The target is a peptidase A2 domain-containing protein from candidate division MSBL1.

Target sequence: MDYDKDYFSKKPAPFLEVEISDPKSIQTTSEDAILDSGSFISTIPPHIAEELPLTIRGNPIPIYGELKETVYVCLSFLEFSFYKRIALWKLPKGHAVIGRDILNELKVVLDGKNFNFEIIDC

Starting minibinder sequence: QRITAAQRARFERRARAYEKLRPPEREMVLRREGRFIVVNITEPRDGRRPRRIRFQVEYDPERESIASALARLLAHVARLQ

The predicted pose of the binder on its target:
């Protein structure tokens, strides 16, 4: 899978398309997500949570000293699906983040020299 | 049971009426997928992947008509507009 080289940041980064749905799969929407081992939790833009028919809200959690709302969603990519409580975080380009809550369930190879990555089935 | 052309046209007309508050130029495809009736909406975006939105309802022909299932699906589309 190729890194994103020029849309989201000046430096190439590992992005892939994810699907985000409510837990009952009534509605699914797609978004670009960065693989970010520096984030302890996955996030989606708040506008996606406003669009989904979400009935379960989690307690807010602190991220960098700010309380962020949480939602329970299904986050899917490739052959994987993850039902997780994740945070709402607005980023300038409106992308999602795959953090360690999901990454720790995968084997991921980041090849920064060649600007590509692989997600290997565990 | 299949979705008729008339049912498809009526669904699309009603669903698009709710698009007044959303950006234009969306493609909409209504189909039956196994035990689901699904509408897939594709919205193009400049310089990045199209945004894909899917709504679905489970449909059991022993428990309801396809017209009833289409009405439930439309209600989901309308809720977000």
């Amino acid at each position: 899978m190729d890194y994103d080289k020029d849309y989201f940041s000046k430096k190439p980064a590992p992005f892939l398309e994810v699907e985000i749905s409510d837990p009952k799969s009534i509605q699914t929407t797609s978004e670009d997500a960065i693989l970010d081992s520096g984030s302890f939790i996955s996030t989606i833009p708040p506008h996606i949570a406003e669009e989904l028919p979400l009935t379960i809200r989690g307690n807010p959690i602190p991220i960098y000293g700010e309380l962020k709302e949480t939602v329970y969603v299904c986050l899917s990519f490739l052959e994987f699906s993850f039902y997780k409580r994740i945070a709402l975080w607005k980023l300038p380009k409106g992308h999602a983040v795959i953090g360690r809550d999901i990454l720790n369930e995968l084997k991921v190879v980041l090849d920064g020299k060649n600007f590509n990555f692989e997600i290997i089935d565990c | 049971q299949r979705i008729t052309a008339a049912q498809r046209a009526r669904f699309e007309r009603r669903a698009r009426a709710y698009e007044k508050l959303r950006p234009p130029e969306r493609e909409m495809v209504l189909r039956r997928e196994g035990r689901f009736i699904v509408v897939n909406i594709t919205e193009p975006r400049d310089g990045r992947r199209p945004r894909r939105i899917r709504f679905q309802v489970e449909y059991d022909p022993e428990r309801e008509s396809i017209a009833s299932a289409l009405a439930r699906l439309l209600a989901h589309v309308a809720r977000l507009q």

All structures and binding effects here are computed rather than measured, and may be mistaken.

What happens with tyrosine in place of the binder's Arg48? This loop arginine forms salt bridges with the target's Glu31 and Asp32, rests against Tyr7 and Phe8, and hydrogen-bonds to the Lys93 backbone. Predicted affinity decreases sharply. Tyrosine keeps the aromatic contacts and hydrogen-bonds to Asp32, but the salt bridges and the Lys93 bond disappear. Packing apparently cannot replace a positive charge beside this acidic pair.

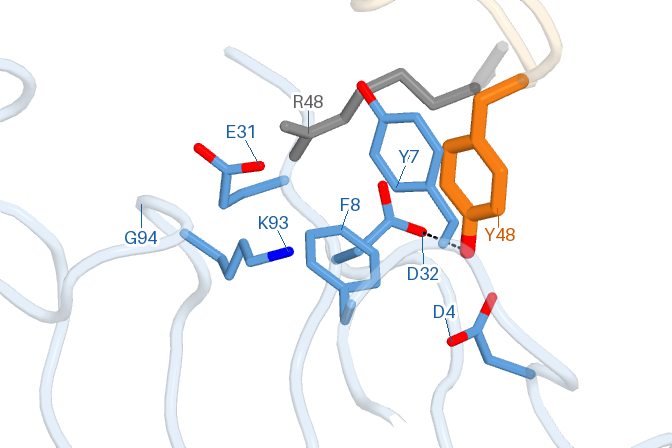
Tyrosine (orange) in place of Arg48 (gray), with target residues in blue, including Tyr7, Phe8, Glu31, Asp32 and Lys93. Only one of the repeated predictions is pictured each time, with dashes for its possible hydrogen bonds; the text goes by what most predictions agree on, which may be fewer bonds.

How does the binder fare with asparagine in place of Glu25, a loop residue with no lasting target contact? The substitution is predicted to be advantageous, and this variant becomes the parent on which further changes build. Asn25 does not engage the target either, though contacts shift around the binder's Arg49, Arg51 and Gln56. Shedding a negative charge may suit an acidic partner, but no direct contact explains the gain.

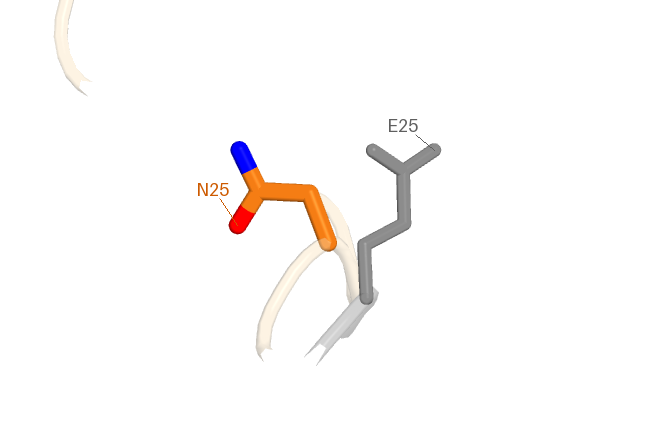
Asparagine in place of Glu25, with no target residue near enough to show.

What does tyrosine do in place of His76? In the parent, this histidine in the second helix touches and hydrogen-bonds to the target's Gln27. The variant is inferior by the score and is set aside. Tyrosine lies against the target's Ile26 instead, suggesting that the larger ring cannot reproduce the histidine's polar contact.

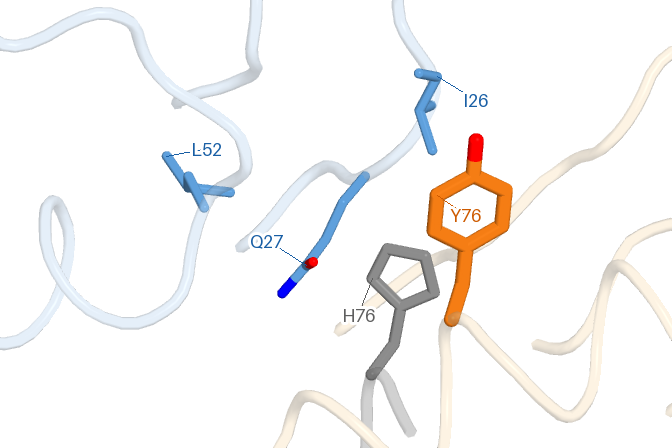
Tyrosine in place of His76, near the target's Ile26, Gln27 and Leu52.

What follows from alanine in place of Arg49 together with glutamate in place of Arg79? The binder's Arg49, in a loop, pairs with the target's Asp32 and touches Leu16 and Glu17. Its Arg79, in the second helix, meets the target's Pro53 and hydrogen-bonds to the Glu50 backbone. The pair is predicted to be severely damaging, and no reliable bound arrangement emerges. Losing two positive charges and adding a negative one probably suits this acidic surface poorly, though the variant cannot apportion the blame.

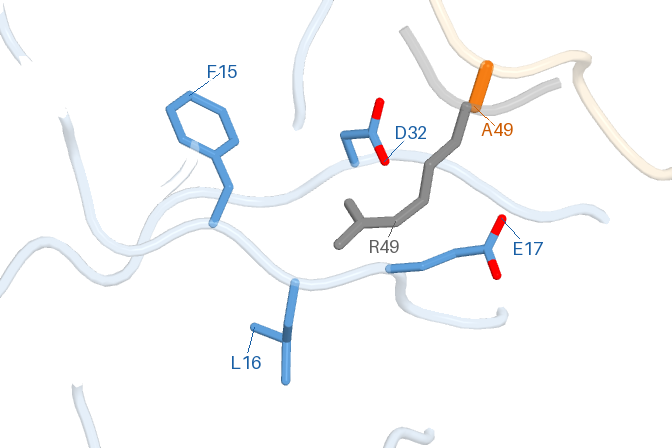
Alanine in place of Arg49, near the target's Phe15, Leu16, Glu17 and Asp32.

What is the effect of glycine in place of Arg35, which sits in a binder loop without a persistent target contact? Predicted affinity decreases, so the parent stays. Glycine also finds no partner, and the contacts give no clear explanation. A more flexible loop or the loss of positive charge could be responsible.

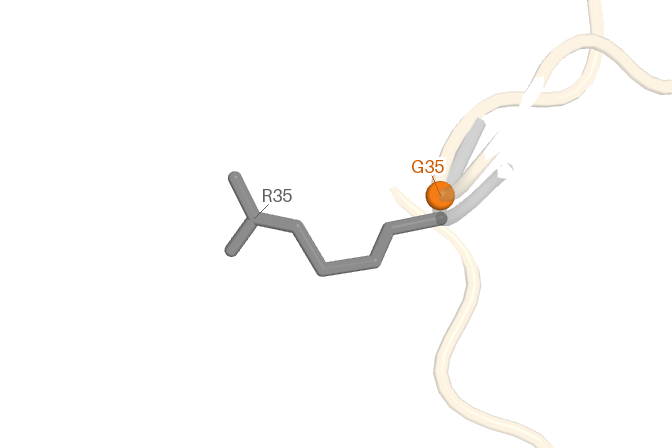
Glycine in place of Arg35, with the parent overlaid on the new pose and no target residue close enough to draw.

How does isoleucine perform in place of Phe55? This phenylalanine, on the binder's third strand, leans on the target's Gln27. The substitution is predicted to stabilize the complex and joins Asn25 in the parent. Isoleucine keeps the Gln27 contact, while the binder's Gln56 regains hydrogen bonds to the backbone of the target's Ser25 and Ile26. A beta-branched side chain may favor the strand shape needed here. The Gln56 bonds alone are unlikely to be the reason, since they also return in the inferior Tyr76 and Gly35 variants.

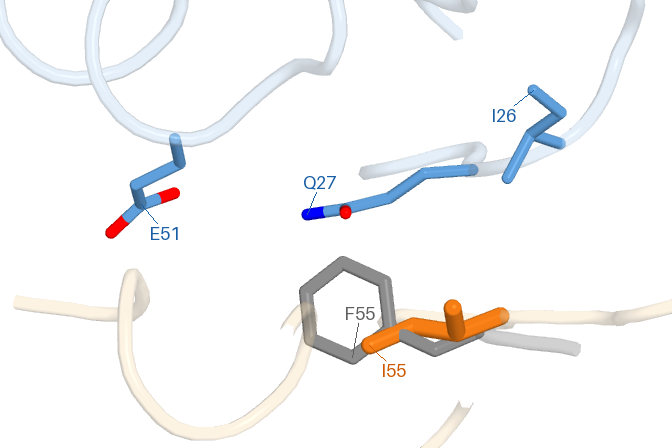
Isoleucine in place of Phe55, beside the target's Ile26, Gln27 and Glu51.

What comes of asparagine in place of Arg52 and tyrosine in place of Gln56, both on the binder's third strand? Arg52 forms salt bridges with the target's Glu17 and Glu19 and bonds through its backbone to Ser30, while Gln56 engages the target's Ser25 and Ile26. The variant is far inferior by the score. Backbone pairing survives at both positions, but those salt bridges and the Ser25 bond vanish. The binder's Arg54 picks up the target's Glu19, apparently without making up the loss. The missing charge is a plausible cause, although neither substitution is tested alone.

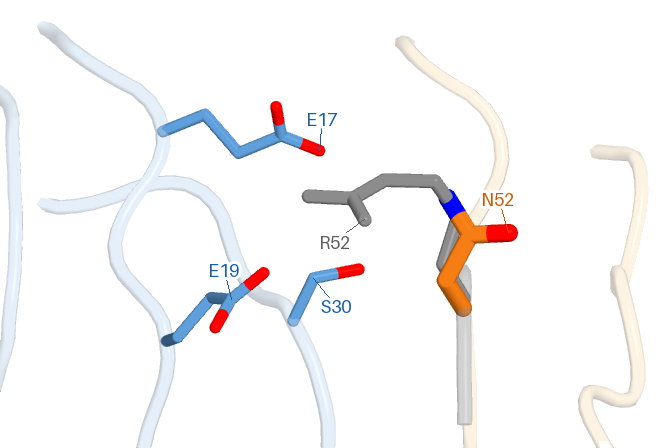
Asparagine in place of Arg52, facing the target's Glu17, Glu19 and Ser30.

What does glutamate in place of Arg79 do by itself? The parent's arginine donates a hydrogen bond to the backbone of the target's Glu50. Predicted affinity decreases steeply. Glutamate makes no lasting contact, and the binder's Gln81 loses its bonds to the target's Glu50 and Glu51. A carboxylate cannot donate the original bond and is probably repelled by these glutamates. This substitution is therefore harmful even with the binder's Arg49 intact.

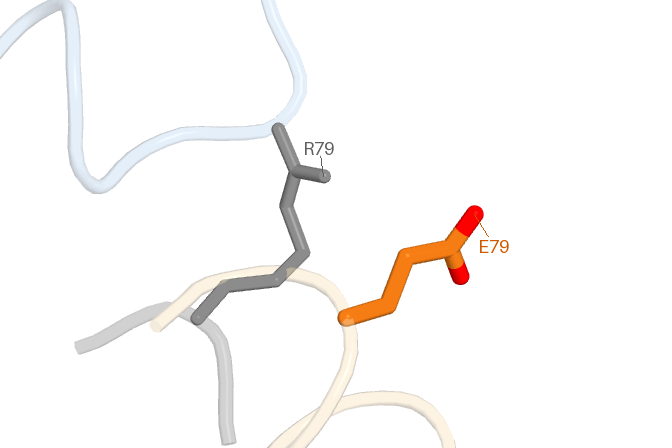
Glutamate in place of Arg79, with the parent superimposed on the new pose and no target residue within drawing range.

And lysine in place of Ile55, the binder strand residue resting on the target's Gln27? This is predicted to destabilize the complex, so isoleucine stays. Lysine still touches Gln27 and adds a hydrogen bond to the target's Glu51 backbone, but the binder's Gln56 loses its bonds to the target's Ser25 and Ile26. Like phenylalanine, lysine lacks beta branching and may support the strand less well. Extra positive charge does not help at every position.

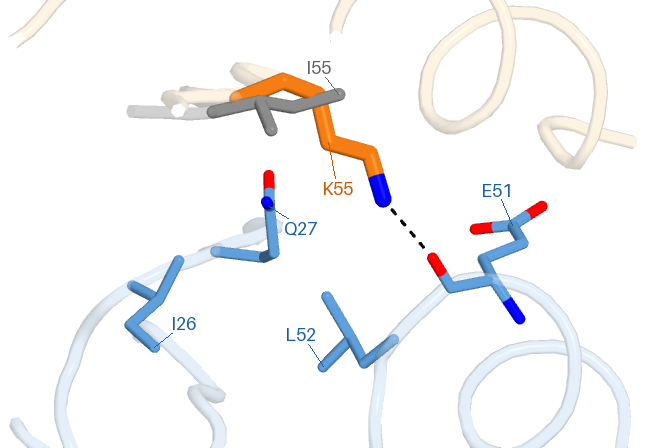
Lysine in place of Ile55, near the target's Ile26, Gln27, Glu51 and Leu52.

What results from histidine in place of Gln1 along with glutamate in place of Ala67? One sits at the binder's amino terminus and the other in its second helix, and neither touches the target consistently. Predicted affinity increases, and both substitutions pass into the parent. The new residues make no stable target contact either, though the binder's Ile53 now settles against the target's Thr29. The benefit seems indirect and cannot be assigned to either change. Since the pair adds a negative charge, net charge alone is an incomplete guide.

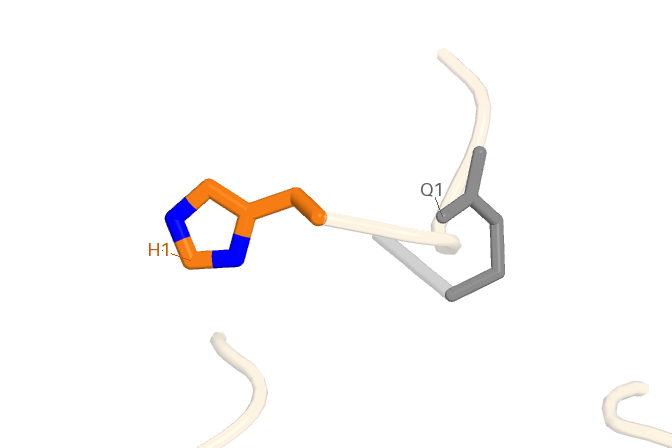
Histidine in place of Gln1, with the parent overlaid on the new pose and no target residue near enough to show.

How does the complex respond to glycine in place of the binder's Arg52? This strand arginine bridges the target's Glu17 and Glu19, and both touches and hydrogen-bonds to Ser30. The substitution is predicted to be highly damaging, and the binder can no longer be placed with confidence. Glycine removes the charged side chain and is a poor strand former, so it probably costs both the salt bridges and the order needed for backbone pairing.

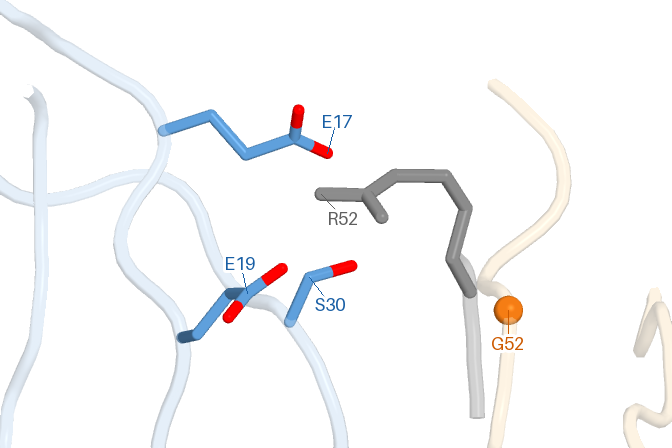
Glycine in place of Arg52, opposite the target's Glu17, Glu19 and Ser30.

What about methionine in place of Arg51, the neighboring strand residue that forms a salt bridge with the target's Glu51? Predicted affinity decreases greatly. The modelled complex is too uncertain for new contacts to be read. Methionine is long and flexible like arginine but uncharged, which suggests that the charged tip is what matters here.

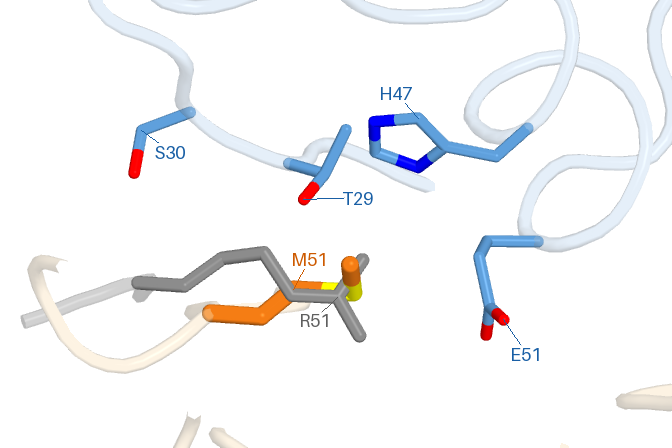
Methionine in place of Arg51, near the target's Thr29, Ser30, His47 and Glu51.

Where does tyrosine in place of Arg51, combined with valine in place of Leu80, leave the binder? Both original residues meet the target's Glu51, the arginine through its charge and the leucine by packing from the binder's tail. The pair is predicted to destabilize the complex strongly, and it yields no dependable binding geometry. That fits the need for charge inferred from methionine, though the shorter valine may also contribute.

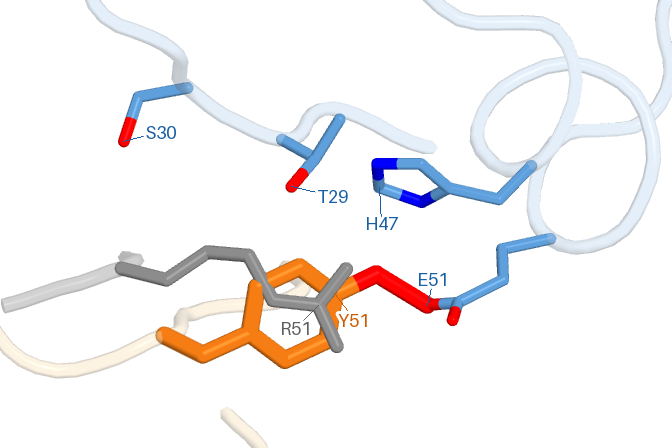
Tyrosine in place of Arg51, with the target's Thr29, Ser30, His47 and Glu51.

What changes with tyrosine in place of Ile53, which extends from the binder's third strand to the target's Thr29? By the score, this variant is far inferior to the parent. Tyrosine still touches Thr29 and no contact is lost, so the contacts do not account for the drop. The bulky ring may fit poorly where a compact, beta-branched residue supports the strand.

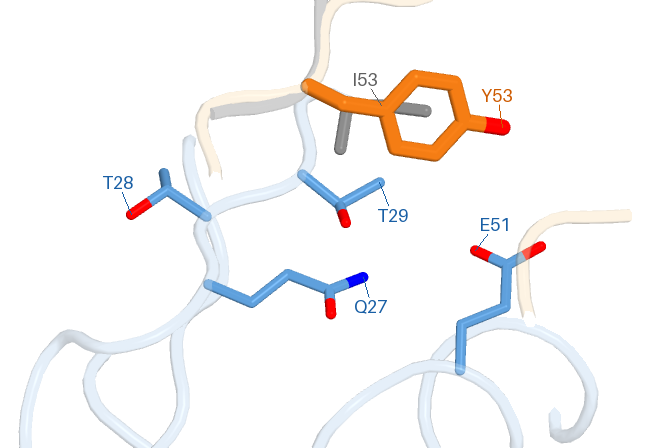
Tyrosine in place of Ile53, alongside the target's Gln27, Thr28, Thr29 and Glu51.

How does aspartate behave in place of Arg79, the binder helix residue bonded to the backbone of the target's Glu50? It is predicted to be very damaging. Aspartate holds no target contact, and the binder's His76 and Gln81 lose their respective links to the target's Pro53 and Glu50. Both acidic replacements thus fare badly here, consistent with charge repulsion and the loss of a hydrogen-bond donor.

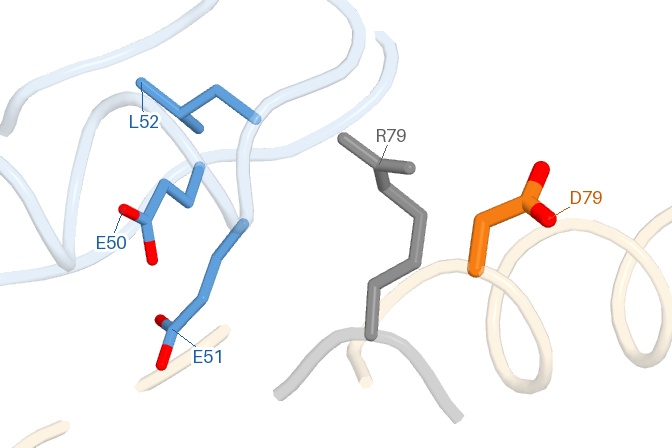
Aspartate in place of Arg79, near the target's Glu50, Glu51 and Leu52.

What does glutamate bring in place of Leu80? This leucine in the binder's tail lies against the target's Glu51. The substitution is predicted to destabilize the complex greatly. Glutamate gives up that contact, and the adjacent Arg79 loses its bond to the target's Glu50. Like charges probably push this end of the binder away from the target's acidic helix.

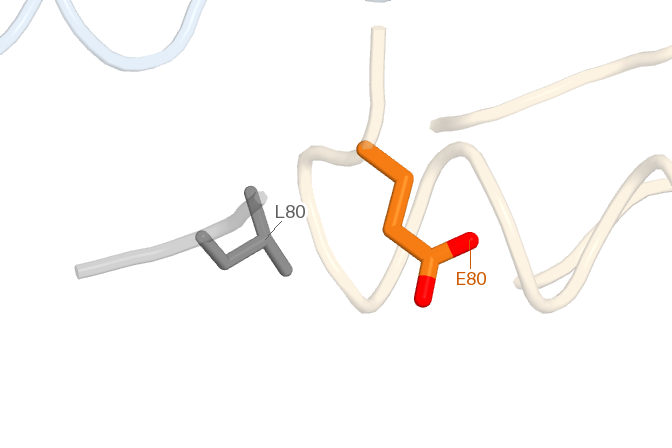
Glutamate in place of Leu80, with the parent laid over the new pose and no target residue close enough to draw.

What happens with phenylalanine in place of Arg45, a binder loop residue that forms salt bridges with the target's Glu31 and Asp32? Predicted affinity decreases by a wide margin, and the binder's position on the target becomes uncertain. A neutral ring cannot form those salt bridges. As at binder position 48, this acidic pair seems to call for a positive partner.

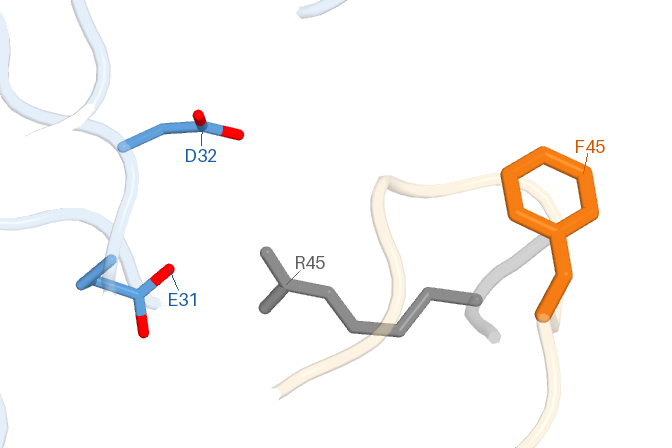
Phenylalanine in place of Arg45, beside the target's Glu31 and Asp32.

The best design overall carries histidine in place of Gln1, asparagine in place of Glu25, isoleucine in place of Phe55 and glutamate in place of Ala67. It is far superior to the starting binder by the score, and its interface is predicted with confidence.

Final sequence: HRITAAQRARFERRARAYEKLRPPNREMVLRREGRFIVVNITEPRDGRRPRRIRIQVEYDPERESIESALARLLAHVARLQ

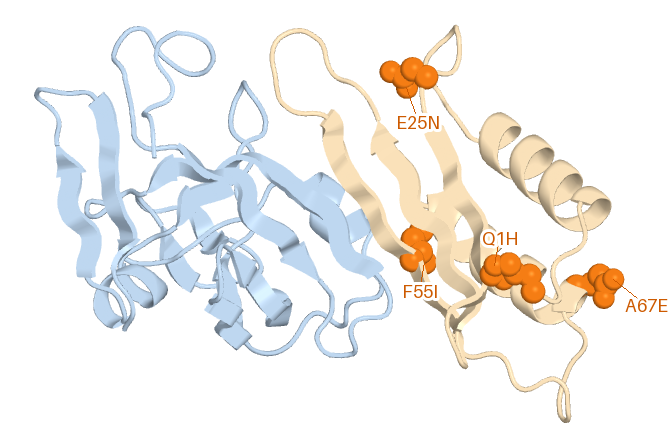
The whole final complex, with the target in pale blue, the binder in pale orange and the side chains that differ from the start as orange spheres.

The predictions favor a binder that pairs a strand with the backbone of the target's Ile26, Thr28 and Ser30 and meets the surrounding acidic residues with arginines. The binder's Arg45 and Arg48 serve the target's Glu31 and Asp32, its Arg51 serves Glu51, and its Arg52 serves Glu17 and Glu19. The binder's Arg49 also reaches Asp32, although its contribution is never isolated. At strand positions 53 and 55, facing the target's Thr29 and Gln27, compact, beta-branched isoleucine is preferred to the alternatives tried.

Toward the binder's carboxyl end, the predictions favor histidine over tyrosine at 76, a hydrogen-bonding arginine at 79 and a nonpolar leucine at 80. They disfavor acidic side chains near the target's Glu50 and Glu51, neutral replacements for the interface arginines, aromatic rings at 53 or 55, lysine at 55 and glycine at 35 or 52. Positions outside the interface also deserve attention, since most of the retained substitutions lie there, though the reasons for their predicted benefit remain uncertain.